The target is a SLAP domain-containing protein from Lactobacillus delbrueckii. The site spans its N-terminal helix, several strands and the loops between them, mixing hydrophobic patches with lysines and polar side chains.

Target sequence: MLKKVLQAGYNSFISASNVDGTTRTLKKNAYVYKKSKGKAVRYKNSVLKQNSQQQTYGSAVSIKGKKYYIIGVGKYIAKSDFK

Starting antibody Fv: VH: QVQLVQSGAEVKKPGSSVKVSCKASGGTFSNVSIGWVRQAPGQGLEWVGSVDPIYGDTNYARKFQGRVTITADKSSNIAYMELTSLRFEDTAVYYCARERYTFKSGRPLVATTYIDVWGQGTTVTVSS VL: QSALTQPPSASGSPGQSVTISCTGTYNDIGLGNSASWYQQHAGKVPKLMIFEVSKRPSGVPDRFSGSKSGNTASLTVSGLQAEDEADYYCSSLDQILDTMVFGGGTKLTVL

Predicted structure:
Amino acid sequence: MLKKVLQAGYNSFISASNVDGTTRTLKKNAYVYKKSKGKAVRYKNSVLKQNSQQQTYGSAVSIKGKKYYIIGVGKYIAKSDFK
Amino acid sequence: QVQLVQSGAEVKKPGSSVKVSCKASGGTFSNVSIGWVRQAPGQGLEWVGSVDPIYGDTNYARKFQGRVTITADKSSNIAYMELTSLRFEDTAVYYCARERYTFKSGRPLVATTYIDVWGQGTTVTVSS
Amino acid sequence: QSALTQPPSASGSPGQSVTISCTGTYNDIGLGNSASWYQQHAGKVPKLMIFEVSKRPSGVPDRFSGSKSGNTASLTVSGLQAEDEADYYCSSLDQILDTMVFGGGTKLTVL
Repeated sequence: MLKKVLQAGYNSFISASNVDGTTRTLKKNAYVYKKSKGKAVRYKNSVLKQNSQQQTYGSAVSIKGKKYYIIGVGKYIAKSDFK
Repeated sequence: QVQLVQSGAEVKKPGSSVKVSCKASGGTFSNVSIGWVRQAPGQGLEWVGSVDPIYGDTNYARKFQGRVTITADKSSNIAYMELTSLRFEDTAVYYCARERYTFKSGRPLVATTYIDVWGQGTTVTVSS
Repeated sequence: QSALTQPPSASGSPGQSVTISCTGTYNDIGLGNSASWYQQHAGKVPKLMIFEVSKRPSGVPDRFSGSKSGNTASLTVSGLQAEDEADYYCSSLDQILDTMVFGGGTKLTVL
């Protein structure tokens, strides 16, 4: 079930047998982004609090020259917002 | 106390368009999404789509993709839903709705959504 | 055609308990805590009764309770009263499509 949800938003990034992430800590309050027409746009009026933990999946990806971690189905947080 | 006040009833012909408005009073559109839910006579609730008033981001139910446009004007606190190429089965009461979202960091990120305020509804009748 | 499956009707006598089910998928009911419930009396606008699976807004009596197990959410109305006669809709967020979905509704009759 969890693998199916994550796989819908990531090409072959998420293994069908294992959906493991890297636990990372936010160094500051962070926005959640989605990708729209090649740009990172804010996903709803979201803010995740400083010092909370968030799973990231794979290496950081680039959106218009800025690096982001994948944190959910089509959802991103800027790499610079993590410790 | 937030209220959502909608424009009045509309009678439209097949193939035409309708634009319904929704104004927040006693509060603002800031930090919420504005959604639209319809209910055909004798039928259940059906989500049409929503807009984030700050960023203009929209999500539409697949059924309405290509026929619906939802917009918001943050400065006036008015949201709009426009439905084009109207059919007889589009006859319904159209509700605007204030959608709350919460997010928890974790594995993976999960959004939590519900409607806490409903507009009074706008009846749209499609007839020839 | 609703994304979430509810029984079309339910009934109970005053003072009894009635449970209404809402079955979806892992992507909506199962994943996270987005299940919510709305009451609609005939000719009225819907009203939020339960959000985040089991939370009650201020002003909703505690005889309304919610829960979920797997991909099925449940609304329980205990101490049934005549004014509880209404249509009840469940709702959730589809986490893949990022769309809100509703059940088909359950007409609750108080006998």

Computation alone decides whether a substitution strengthens, weakens or maintains binding, and the structures too are modelled, not measured. Antibody residues carry H: (heavy) or L: (light) and are numbered sequentially along each chain; target residues have no prefix.

Initially, CDR-H3 runs from Y43 and K44, past L48 and Q54, to Y57 and I71. The other heavy-chain loops meet K34, R42 and N45, while the light chain rests on the helix and Y43. Each mutant is built on the baseline, the best design so far.

## Mutant 1

With H:S33A/H:F103M/L:Y26V, predicted binding is essentially unchanged. In CDR-H3, methionine keeps the phenylalanine's contact with Y43 but trades K44 and S46 for V32. The small valine loses the tyrosine's contacts with M1, L2 and V5. Gains elsewhere, including a salt bridge from L:D98 to K34, may compensate. The baseline stays.

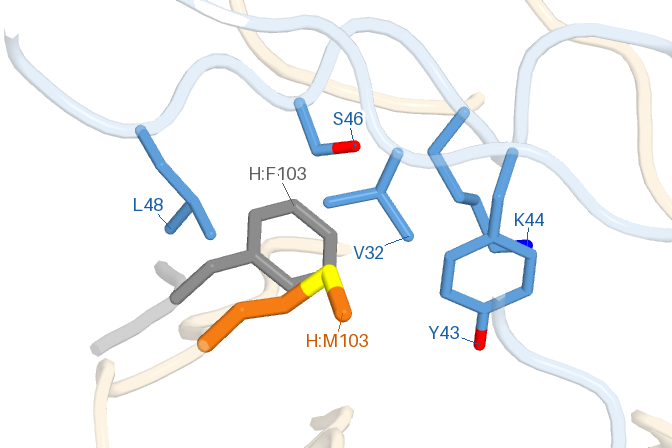
H:F103M near V32, Y43 and K44, with the old side chain gray, the new one orange and target residues blue. In every panel, a dashed line is a polar contact in that particular model; the discussion ignores those that don't recur across predictions.

## Mutant 2

H:Y101F/H:S105I/H:G106K/L:I96L is expected to hurt and is discarded. No reliable pose emerges, so the cause is uncertain. The original serine and glycine hydrogen-bond along Q53 to Q55, a close approach that bulkier residues might obstruct.

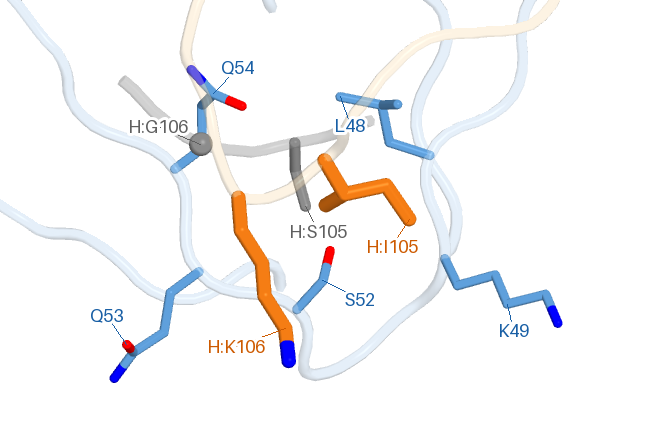
H:S105I/H:G106K overlaid on the baseline pose, beside L48, Q53 and Q54.

## Mutant 3

For H:L109F/L:Y26I/L:D98V, predicted affinity is lower, and the baseline stands. The complex cannot be modelled with confidence. H:L109 normally nestles among V32, L48, I71 and K75, where a rigid ring may fit poorly, and valine cannot reproduce the aspartate's hydrogen bond to Y43.

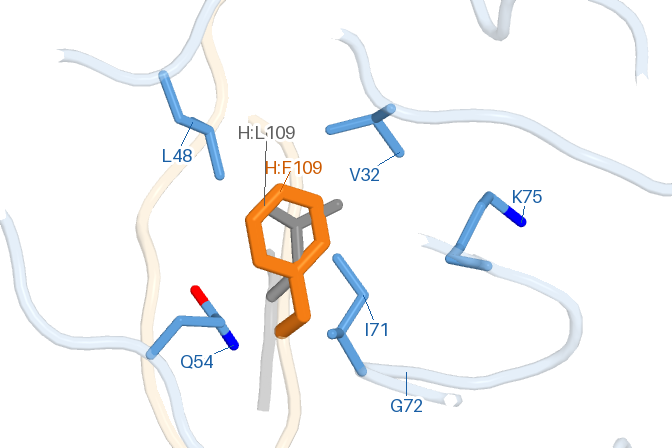
H:L109F placed on the baseline pose, among V32, L48, I71 and K75.

## Mutant 4

H:N31F/H:D52V/H:P108Q/L:D98N is predicted to be damaging and is dropped. Without a dependable pose, only the old contacts offer clues. Phenylalanine cannot replace the asparagine's hydrogen bond to N45, and glutamine puts a polar group where proline lay against L2, L6 and Y57.

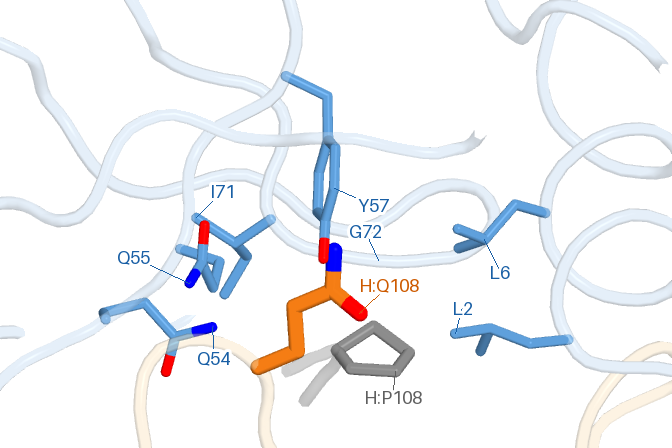
H:P108Q superimposed on the baseline pose, near L2, L6 and Y57.

## Mutant 5

H:S33D/H:S105T is expected to help and becomes the baseline. In CDR-H1, a serine that only grazed K44 gives way to an aspartate that forms a salt bridge with it. Threonine retains L48 but loses the contacts with Q53 and Q54. The charge pair is the likelier benefit, though neither substitution is tested alone.

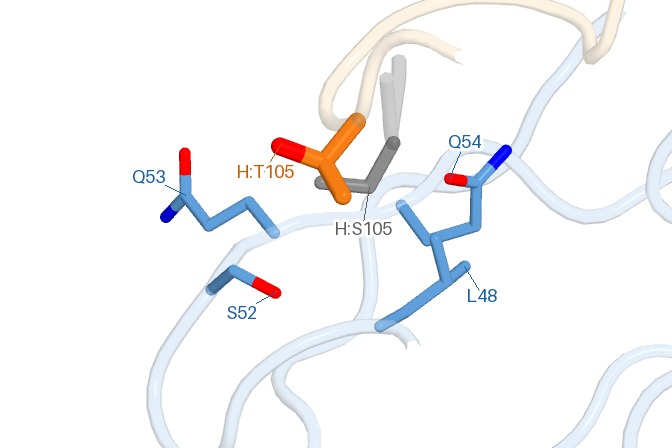
H:S105T beside L48, Q53 and Q54.

## Mutant 6

With H:D52Y/H:D57N/H:F103Y/H:P108L, predicted affinity is higher, and all four carry forward. The new tyrosines combine packing with hydrogen bonding: H:Y52 lies against K44 and bonds to the N45 backbone, while H:Y103 meets S46 and bonds to the V47 backbone.

Leucine extends the proline's contacts to L6 and G72, and its backbone hydrogen-bonds to Y57. Together these gains seem to outweigh losing the salt bridge between H:D57 and K34.

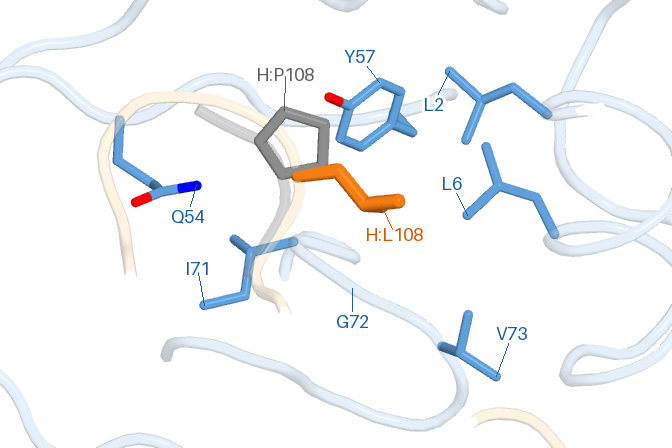
H:P108L among L2, L6, Y57 and G72.

## Mutant 7

H:T105S/H:L108F/L:A35V reduces predicted binding and is not kept. Serine still touches L48, and the light-chain position stays off the target. Phenylalanine, however, loses L6, G72 and the leucine's backbone bond to Y57, suggesting that a flat ring suits this patch less well than a branched chain.

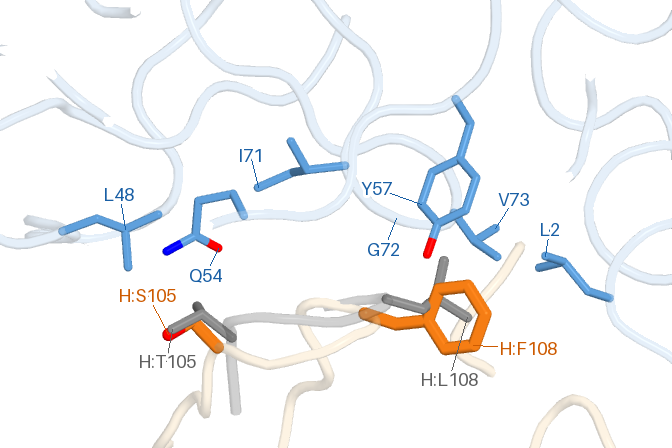
H:L108F/H:T105S with L2, L48 and Y57.

## Mutant 8

For H:Y103F/H:T105S/H:G106P/H:L108F, predicted affinity is much lower, so the baseline holds. Removing the tyrosine hydroxyl costs the bond to V47. H:F108 touches more of the target this time but again lacks the bond to Y57. Proline preserves the glycine's bonds to Q54 and Q55, though it may strain the loop. The contacts alone do not explain so large a drop.

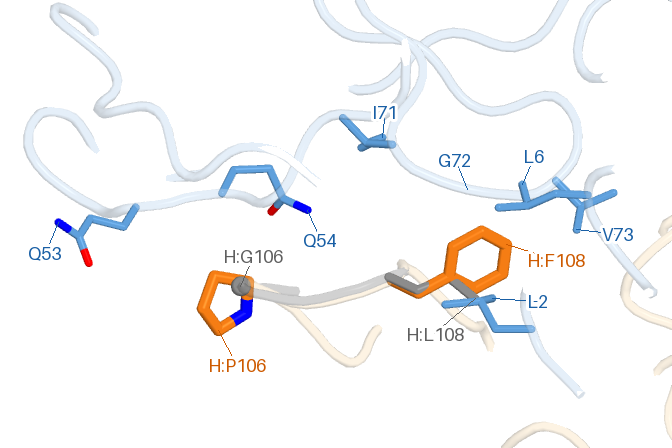
H:L108F/H:G106P near L2, L6, Q54 and I71.

## Mutant 9

H:K104R/H:T105S/H:A111V is predicted to be advantageous and is adopted as the baseline. Arginine, like the lysine before it, makes no lasting target contact, and serine keeps L48. Valine settles against Y43, which alanine scarcely reached. Filling that gap is a plausible source of the gain, although the three CDR-H3 changes come together.

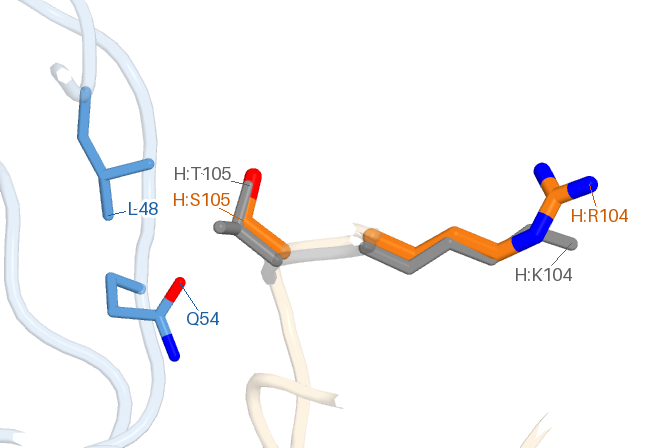
H:T105S/H:K104R shown with L48 and Q54.

## Mutant 10

H:I54D/L:A35V is predicted to be tolerated, without displacing the baseline. Unlike isoleucine, the CDR-H2 aspartate hydrogen-bonds to N45, and H:Y52 and H:Y55 gain bonds to it too. The valine stays off the target. New polar bonds may only repay the cost of displacing water.

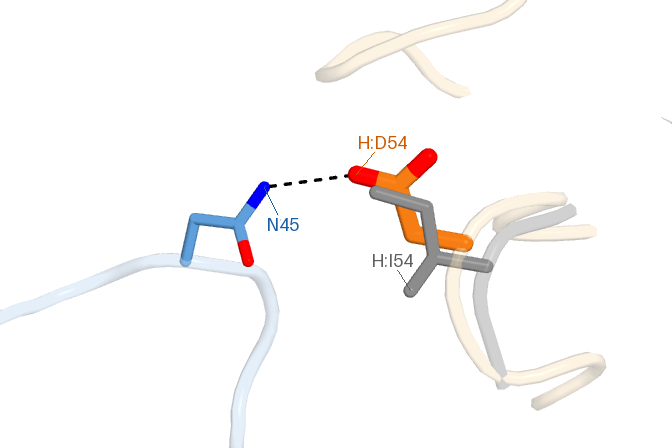
H:I54D next to N45.

## Mutant 11

H:Y101R/L:Y26R/L:L31G is expected to hurt badly and is rejected. The heavy-chain arginine brings positive charge close to K44 and loses the tyrosine's bond to the N45 backbone. In CDR-L1, packing against M1, L2 and V5 disappears. The pose also shifts, and charge repulsion and lost helix contacts probably both contribute.

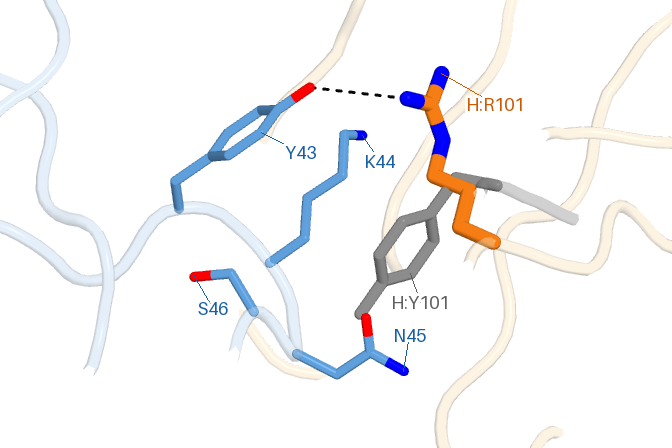
H:Y101R beside Y43, K44 and N45.

## Mutant 12

H:I54D/L:L97K leaves predicted binding about unchanged, and neither substitution is retained. The extra hydrogen bonds around N45 reappear, again without evident benefit. In CDR-L3, neither leucine nor lysine engages the target.

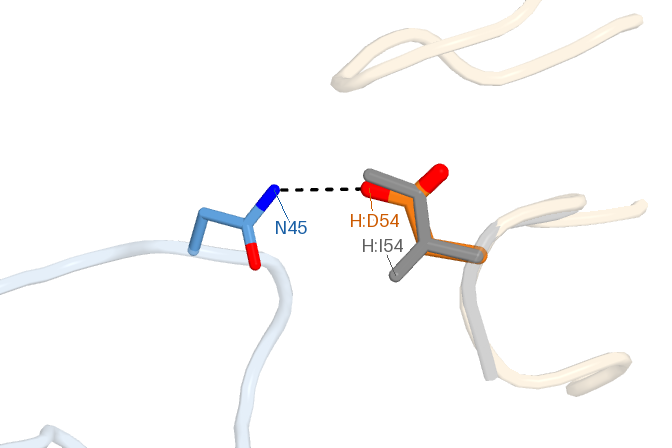
H:I54D and the target's N45.

## Mutant 13

With H:Y52W/H:N59Y/H:S105M, predicted binding is sharply reduced, and the baseline remains. Each larger side chain adds packing: tryptophan with R42 and N45, tyrosine with Y43, methionine with S52. Yet hydrogen bonds are lost from H:Y52 to N45, H:R107 to Q54 and H:L108 to Y57. The added bulk may keep the loops from seating closely.

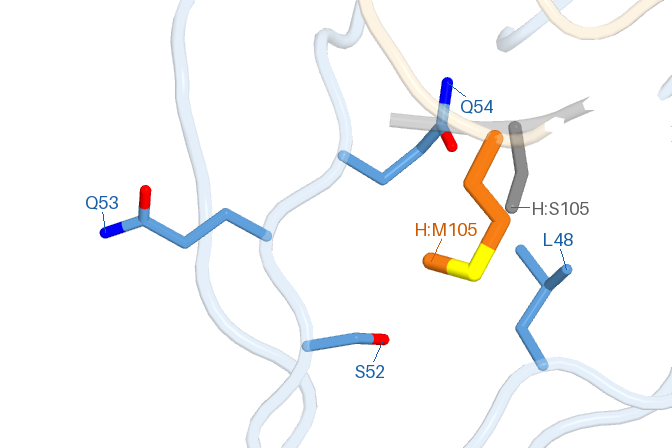
H:S105M near L48, S52 and Q54.

## Mutant 14

L:N27R/L:A35V/L:L93S is predicted to be tolerated but is not carried forward. Of the old residues, only the asparagine even brushes the target, at V5, and none of the new ones makes a stable contact. Their peripheral location probably explains the indifference.

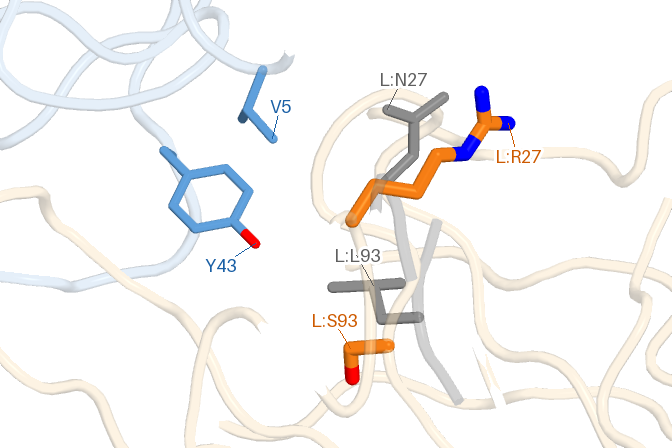
L:N27R/L:L93S shown with V5 and Y43.

## Mutant 15

H:Y52N/H:N57D/H:L108P/L:D98E gives far lower predicted affinity and is set aside. Both new acids form salt bridges with K34, and the glutamate also reaches K75 while leaving Y43. However, asparagine hardly reaches K44 and N45, and proline gives up G72 and the bond to Y57. Extra charge pairs apparently cannot replace that close fit.

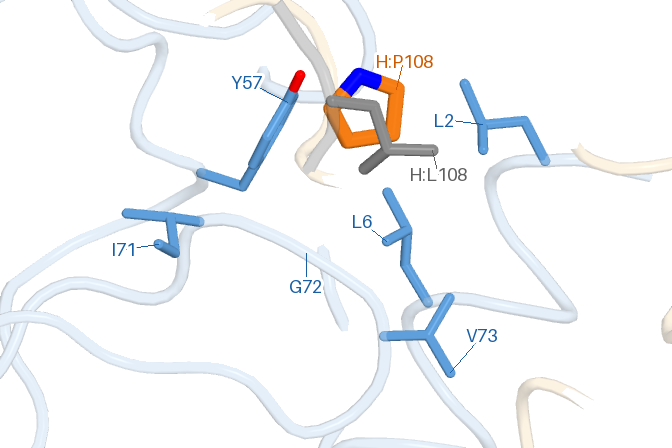
H:L108P beside L2, Y57 and G72.

## Mutant 16

H:Y52R/H:R107D/H:L108F is predicted to be severely damaging and is not adopted. No trustworthy pose is available, so explanations are tentative. The new arginine could repel K44, the short aspartate may lose the packing against Q55, and phenylalanine again displaces the leucine beside Y57.

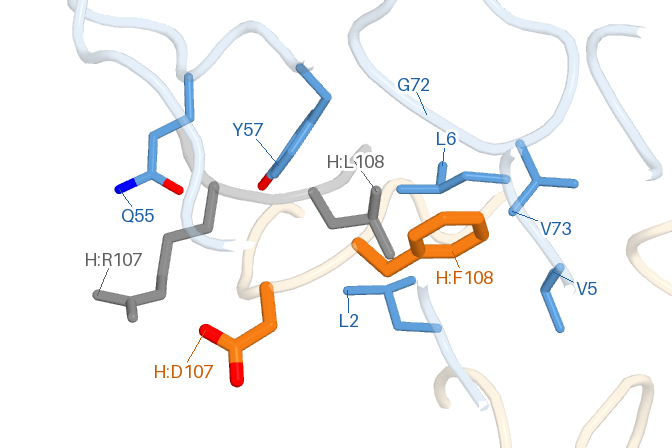
H:L108F/H:R107D laid over the baseline pose, near L2, Q55 and Y57.

## The resulting design

Mutant 9 is the best overall, with much higher predicted affinity than the start and an interface modelled with moderate confidence. It carries H:S33D/H:D52Y/H:D57N/H:F103Y/H:K104R/H:P108L/H:A111V.

Final sequence: VH: QVQLVQSGAEVKKPGSSVKVSCKASGGTFSNVDIGWVRQAPGQGLEWVGSVYPIYGNTNYARKFQGRVTITADKSSNIAYMELTSLRFEDTAVYYCARERYTYRSGRLLVVTTYIDVWGQGTTVTVSS VL: QSALTQPPSASGSPGQSVTISCTGTYNDIGLGNSASWYQQHAGKVPKLMIFEVSKRPSGVPDRFSGSKSGNTASLTVSGLQAEDEADYYCSSLDQILDTMVFGGGTKLTVL

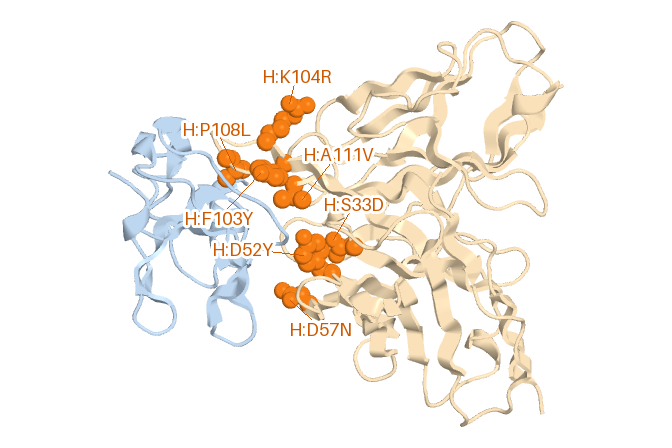
The final complex, with the target pale blue, the antibody pale orange and side chains that differ from the start as orange spheres.

## What this target wants

Around the loop from Y43 to V47, the predictions favor an acid at H:33 to pair with K44, tyrosines at H:52, H:101 and H:103 that pack while bonding to the target's backbone, and a small hydrophobic valine at H:111 against Y43. H:N31 and H:Y55 add bonds to N45 and R42.

In the middle of CDR-H3, they favor small residues at H:105 and H:106, where the backbone follows Q54 and Q55, then leucines at H:108 and H:109 against L2, Y57 and I71. The light chain covers the helix with L:Y26 and L:I96, while L:D98 engages K34 and Y43.

The predictions disfavor positive charge near K44, bulk at H:105, replacing H:G106 or H:Y52, and phenylalanine in place of either leucine, though each warning comes from combined substitutions. Added packing or salt bridges are not expected to pay when hydrogen bonds involving the backbone are lost in exchange.